# Redesigning a minibinder for the ribonuclease P protein

The target was the protein component of ribonuclease P from Gammaproteobacteria.

Target sequence: MPVKQAFSSEVRLLTADDFTQVFQNGCCKAGDNAFLLLARHNQLEQPRLGLVIAKKQLKRAVDRNRVKRIARESFRHQLQALAGVDVVVLCRSGAFGLDKAEIRHHMNRLFDKIVRLNNP

Starting minibinder: DDLDDLLEEIIEAFKEKSKIAKSIDDPEFRKEADKLFKHFLKDVLNFLDDDDDDDDDDEDDEEFIEELRAMLNEFKREFKKLVRKYRRRSNRQ

Every structure and outcome that follows was predicted by computation, and none was measured.

## Round 1: Ile11Leu and Asp52Thr

We began with two changes to the binder. Ile11, on its first helix, packed against the target's Phe23 and Leu38, while Asp52, in a loop, had no steady partner. The pair was predicted to be tolerated, and the starting design remained the current lead. Leu11 kept the same hydrophobic neighbors, and Thr52 only grazed the target's Lys55.

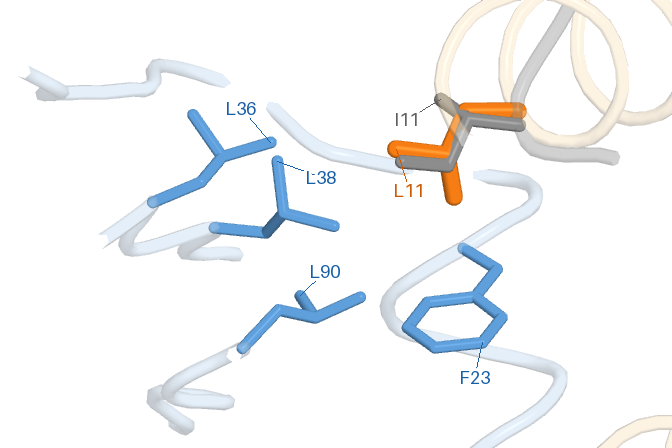
Ile11Leu near the target's Phe23, Leu36, Leu38 and Leu90, with the old side chain gray, the new one orange and target residues blue. Dashes in these pictures mark polar contacts in a single prediction; the discussion ignores those that don't recur across predictions.

## Round 2: Leu48Gln

Next came Leu48, on the binder's second helix, which rested on the target's Ala54. With glutamine there, predicted binding was far weaker, and we kept the current lead. No reliable pose emerged, but a polar amide would probably make a poor partner for alanine's methyl group.

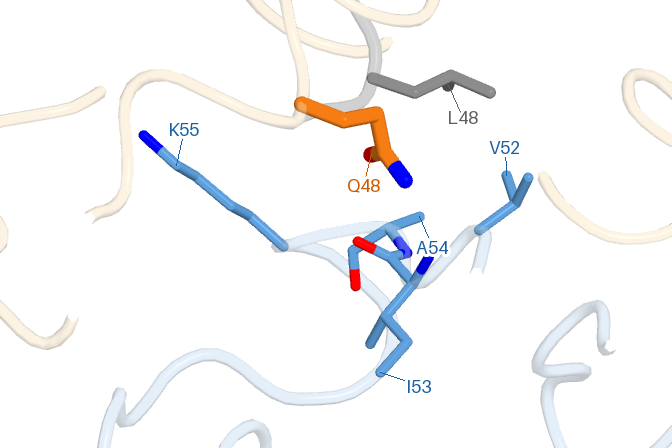
Leu48Gln beside the target's Val52, Ile53, Ala54 and Lys55.

## Round 3: Phe37Trp

On the same helix, Phe37 brushed the target's Thr20 and Gln24. Tryptophan ranked much worse and was dropped. The complex could not be modelled with confidence, and such light contacts hardly explain the loss. Perhaps the larger ring lacked room.

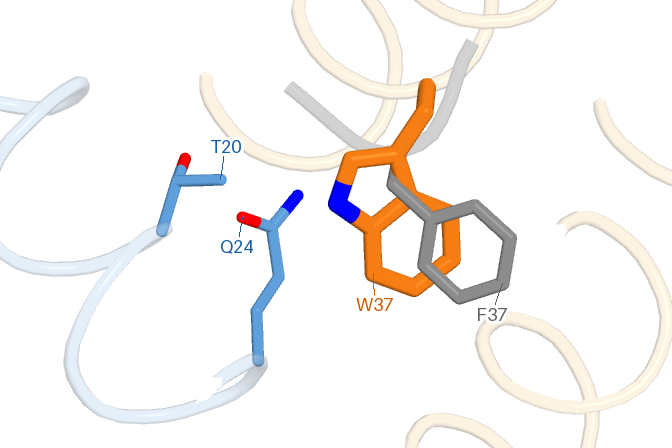
Phe37Trp with the target's Thr20 and Gln24.

## Round 4: Leu3Asn

Near the start of the binder's first helix, Leu3 lay against the target's Lys56 and Gln57. The calculation strongly disfavored asparagine, so leucine stayed. The variant's placement was uncertain. Remember that lysine and glutamine have nonpolar stems beneath their polar tips, which leucine probably covered better than a short amide could.

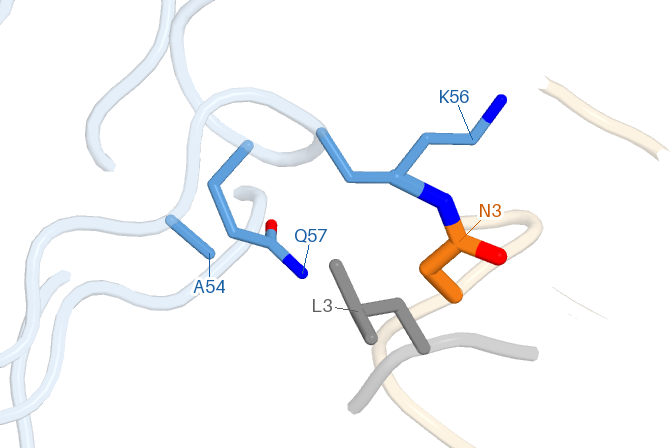
Leu3Asn near the target's Ala54, Lys56 and Gln57.

## Round 5: Phe64Ala

From the binder's third helix, Phe64 also packed on the target's Lys56. The alanine variant was a poorer predicted binder and was set aside. It gave no dependable pose, though a methyl group presumably could not replace a broad ring lying along the lysine.

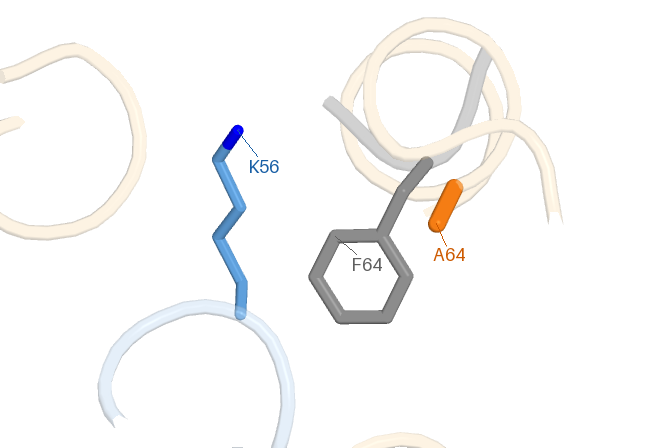
Phe64Ala beside the target's Lys56.

## Round 6: Leu45Val

Back on the second helix, Leu45 met the target's Phe19 and Val52. Valine was predicted to be damaging, and the current lead stood. The binder's position was left unresolved. Valine is hydrophobic too, but it is shorter and less suited to helices, and either difference could have mattered.

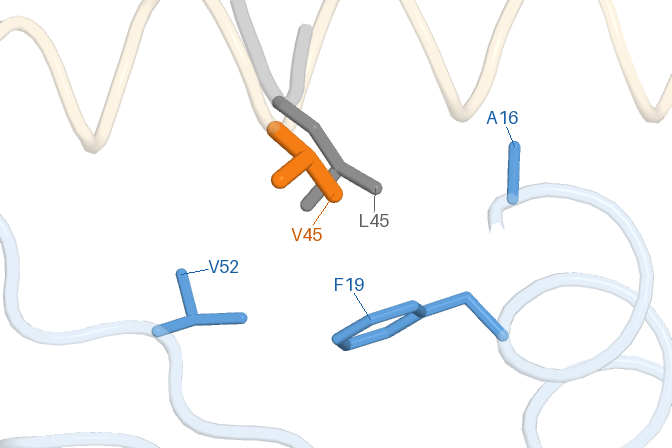
Leu45Val near the target's Ala16, Phe19 and Val52.

## Round 7: Leu3Ala

We returned to the binder's Leu3 and its packing on the target's Lys56 and Gln57, this time with alanine. The design ranked worse, though less severely than with asparagine, and was discarded. Again there was no trustworthy pose. Together, the two variants suggested that this site needed nonpolar bulk as well as a helix-friendly residue.

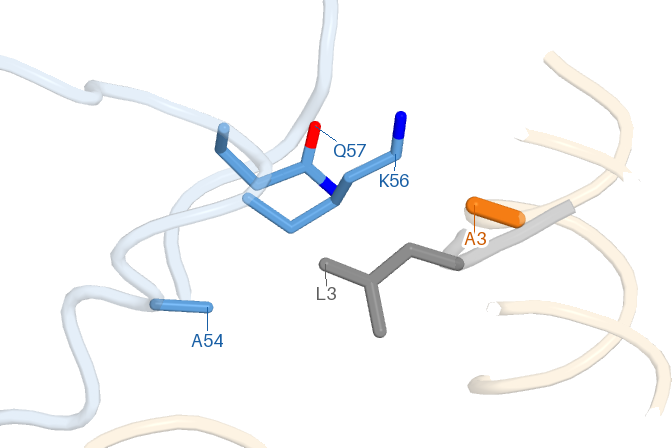
Leu3Ala with the target's Ala54, Lys56 and Gln57.

## Round 8: Ile11Leu

Here the change at the binder's Ile11, which packed on the target's Phe23 and Leu38, was made alone. Predicted binding was essentially unchanged, so isoleucine was retained. Leucine reached the same partners, and the patch apparently accepted either shape. The binder's Lys15 no longer sat near the like-charged Lys29 of the target, to no evident benefit.

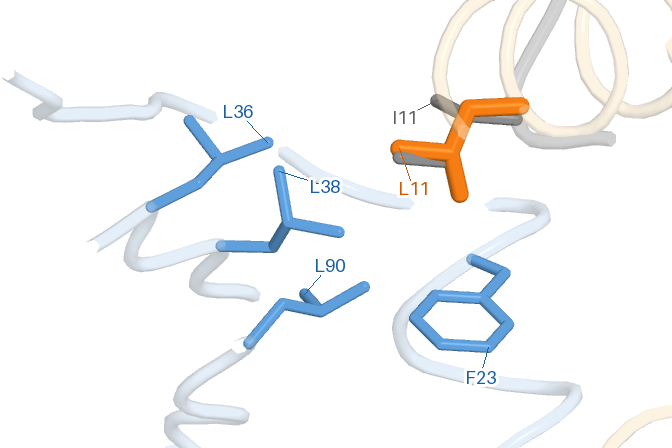
Ile11Leu among the target's Phe23, Leu36, Leu38 and Leu90.

## Round 9: Asp50Gly

In the loop after the binder's second helix, Asp50 made only glancing contact with the target's Lys55. Glycine was favored by the calculation, and this design became the current lead. Gly50 touched Lys55 just as lightly, and the binder's Lys38 stopped packing on the target's Thr20, so contacts did not explain the gain. Glycine may have let the loop turn more comfortably.

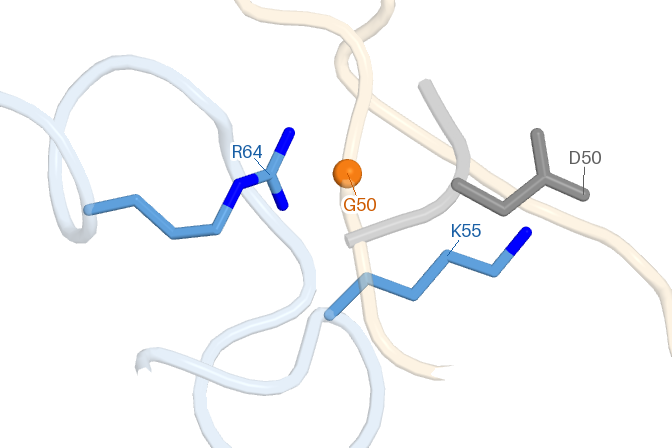
Asp50Gly near the target's Lys55 and Arg64, with the old binder superimposed on the new pose.

## Round 10: Leu3Gly and Asp54Tyr

In the current lead, the binder's Leu3 packed on the target's Gln57, and its loop residue Asp54 skimmed the target's Ala61. Changing both gave a far poorer predicted binder, which was not kept. No convincing pose was found. Losing leucine fitted the earlier results at position 3, but we could not separate its effect from the tyrosine's.

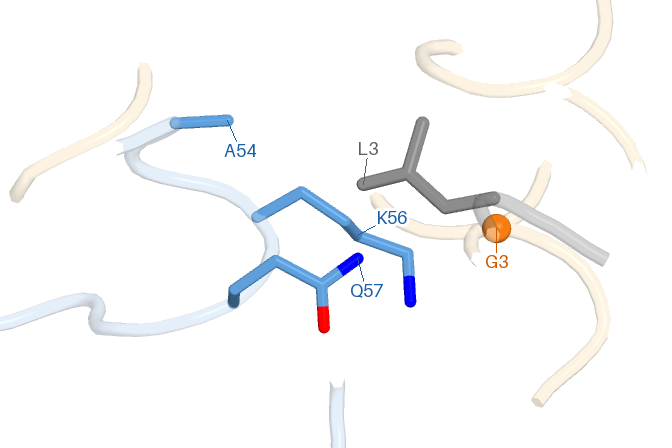
Leu3Gly near the target's Ala54, Lys56 and Gln57.

## Round 11: Glu59Lys

Further along that loop, the backbone of Glu59 formed a hydrogen bond with the target's Lys56. Reversing the charge left the ranking about level, and the current lead was unchanged. Lys59 made only faint contact with Lys56, so neither the bond nor the negative charge seemed essential.

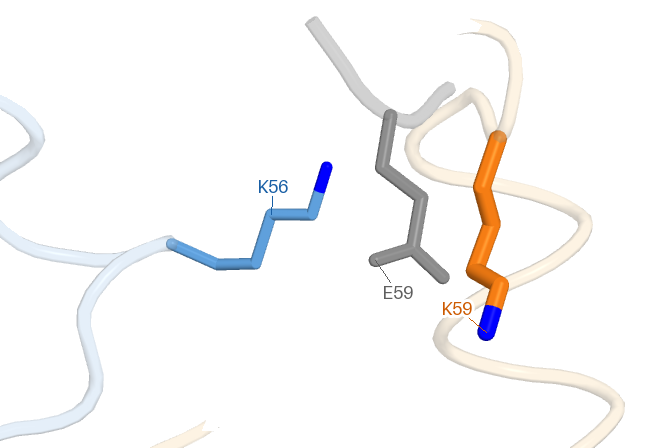
Glu59Lys beside the target's Lys56.

## Round 12: Leu48Met

The binder's Leu48 still packed on the target's Ala54, and it now shared a backbone-to-backbone hydrogen bond with the target's Lys55. Methionine weakened predicted binding and went no further. Both interactions survived, leaving no obvious cause. Taken with glutamine, the result hinted that leucine's branched shape mattered along with its hydrophobicity.

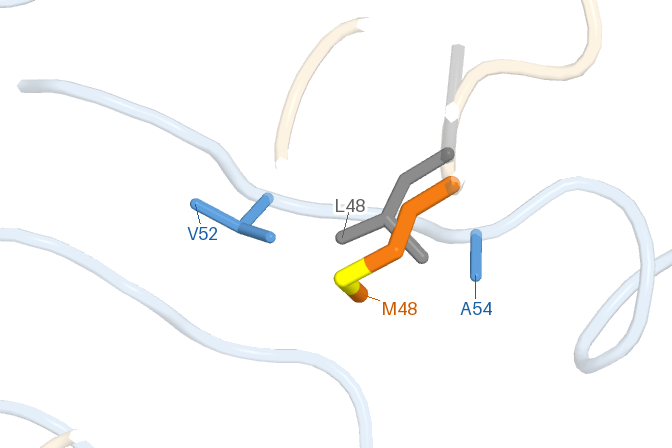
Leu48Met next to the target's Val52 and Ala54.

## Round 13: Phe47Trp

Its neighbor in the binder, Phe47, scarcely reached the target's Lys55. The calculation disfavored tryptophan, and phenylalanine stayed. Trp47 had no steady contact with the target. So little was lost at the interface that the cause may have lain in the binder's own packing.

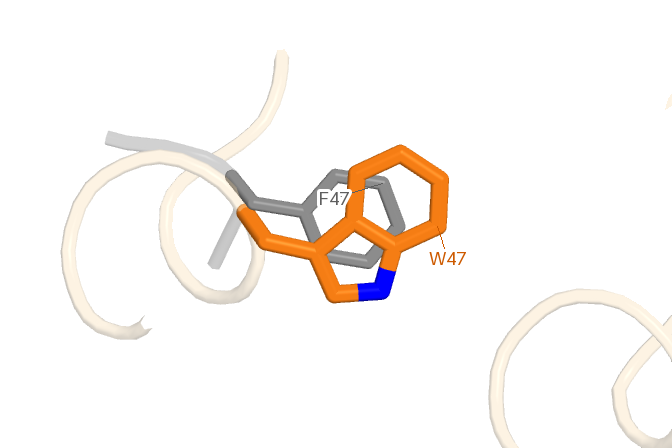
Phe47Trp, with no target residue close enough to be drawn.

## Round 14: Lys38Arg and Asn46Lys

Both changes fell on the binder's second helix. Lys38 packed on the target's Asp17 and formed a salt bridge with it, while Asn46 had no lasting target contact. Together they were predicted to be advantageous, and both entered the current lead. Arg38 kept the packing and the bridge, and Lys46 stayed clear of the target. Arginine can pair well with a carboxylate, and lysine suits helices better than asparagine, but neither change was tested alone.

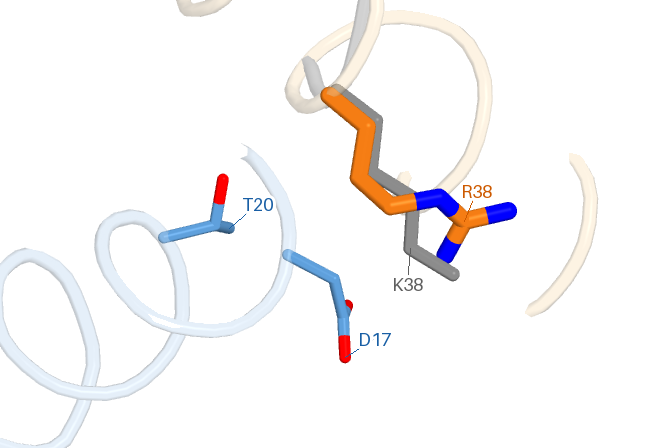
Lys38Arg with the target's Asp17 and Thr20.

## Round 15: Ser18Gly

On the binder's first helix, Ser18 lightly touched the target's Gln24 and Asn25. Glycine ranked better and was carried forward.

Gly18 itself only grazed Gln24, so look at its surroundings. The binder's Ile11, Phe37 and Lys22 gained, respectively, packing on the target's Leu90, packing on its Gln24 and a hydrogen bond to its Asn25. The binder's Lys15 moved away from the target's Lys29, while the binder's Lys17 lost its hydrogen bond and packing with Gln24. Removing the side chain may have let the helix settle into a better fit.

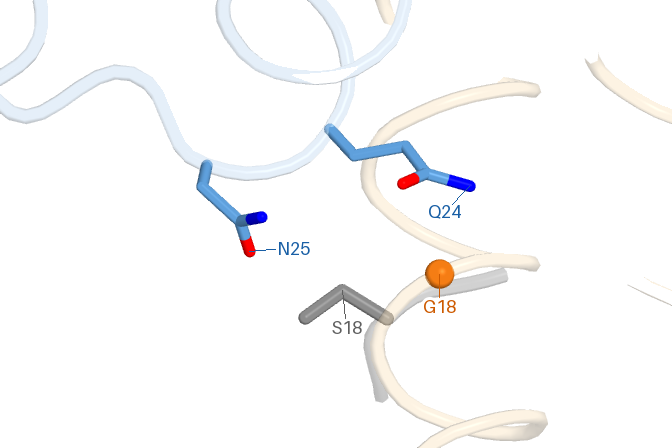
Ser18Gly beside the target's Gln24 and Asn25.

## Round 16: Phe64Glu

We came back to the binder's Phe64, which lay against the target's Lys56, and tried glutamate. Predicted binding became much weaker, and the current lead held. Glu64 did pack on Lys56 and form a salt bridge with it. However, the binder's Asp61 lost its own bridge to that lysine, and its Ile11 lost the target's Leu90. One ion pair had merely replaced another and, as with alanine, the missing ring was the likely cost.

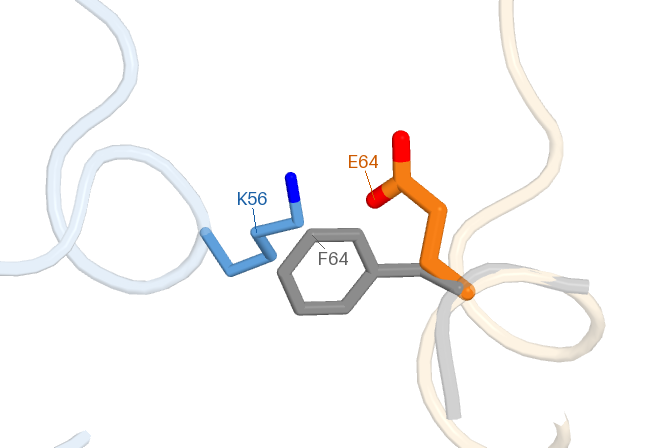
Phe64Glu with the target's Lys56.

## Round 17: Leu41Met

On the binder's second helix, Leu41 packed on the target's Phe19, Thr20 and Phe23. Methionine made a better predicted binder, and this design became the current lead. Met41 kept both phenylalanines and traded Thr20 for the target's Ala16. Its flexible chain probably followed this nonpolar surface more closely.

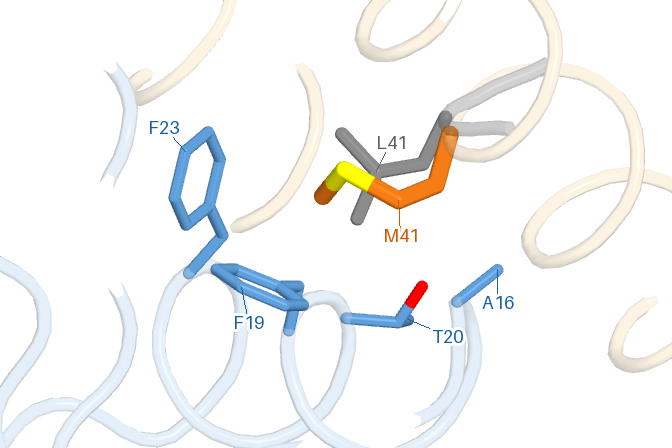
Leu41Met among the target's Ala16, Phe19, Thr20 and Phe23.

## The final design

That last design was the best overall. It carried Ser18Gly, Lys38Arg, Leu41Met, Asn46Lys and Asp50Gly, ranked far better than the start, and had a confidently predicted interface.

Final sequence: DDLDDLLEEIIEAFKEKGKIAKSIDDPEFRKEADKLFRHFMKDVLKFLDGDDDDDDDDEDDEEFIEELRAMLNEFKREFKKLVRKYRRRSNRQ

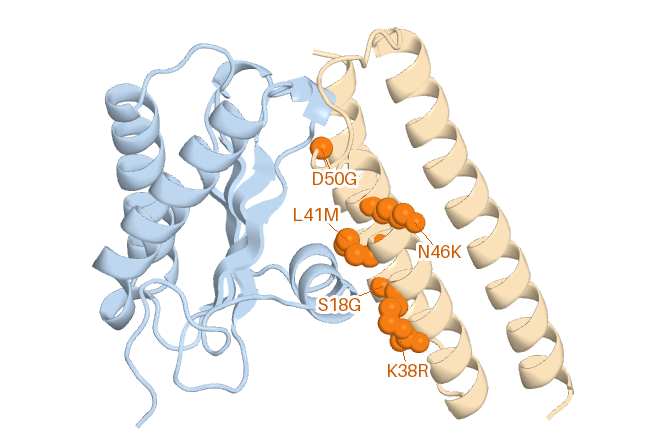
The whole final complex, with the target pale blue, the binder pale orange and side chains that differ from the start as orange spheres.

## What this target wants from a binder

The predictions favored hydrophobic cover for the target's Phe19 and Phe23 and the nearby Val52, Leu38 and Leu90. On the binder, that meant isoleucine or leucine at 11, methionine at 41 and leucine at 45, with the untested Phe14 alongside. They also favored nonpolar bulk against the target's Ala54, Lys56 and Gln57, supplied by the binder's Leu48, Phe64 and Leu3, respectively.

Polar contacts completed the final model. The binder's Asp4 formed hydrogen bonds with the target's Gln57 and Ser93, its Lys22 bonded to the target's Asn25, and its Glu8 and Asp61 paired with the target's Lys29 and Lys56. Glycine was favored at binder positions 18 and 50, and the backbone of Gly50 ended up bonded to the target's Arg64. Arg38 and Lys46 were favored as a pair, although neither was among the final contacts.

The calculations argued against smaller side chains at binder positions 3, 45 and 64, polar ones at 3, 48 and 64, methionine at 48, and tryptophan at 37 or 47. Even beside a target lysine, they preferred keeping an aromatic ring to exchanging it for a salt bridge.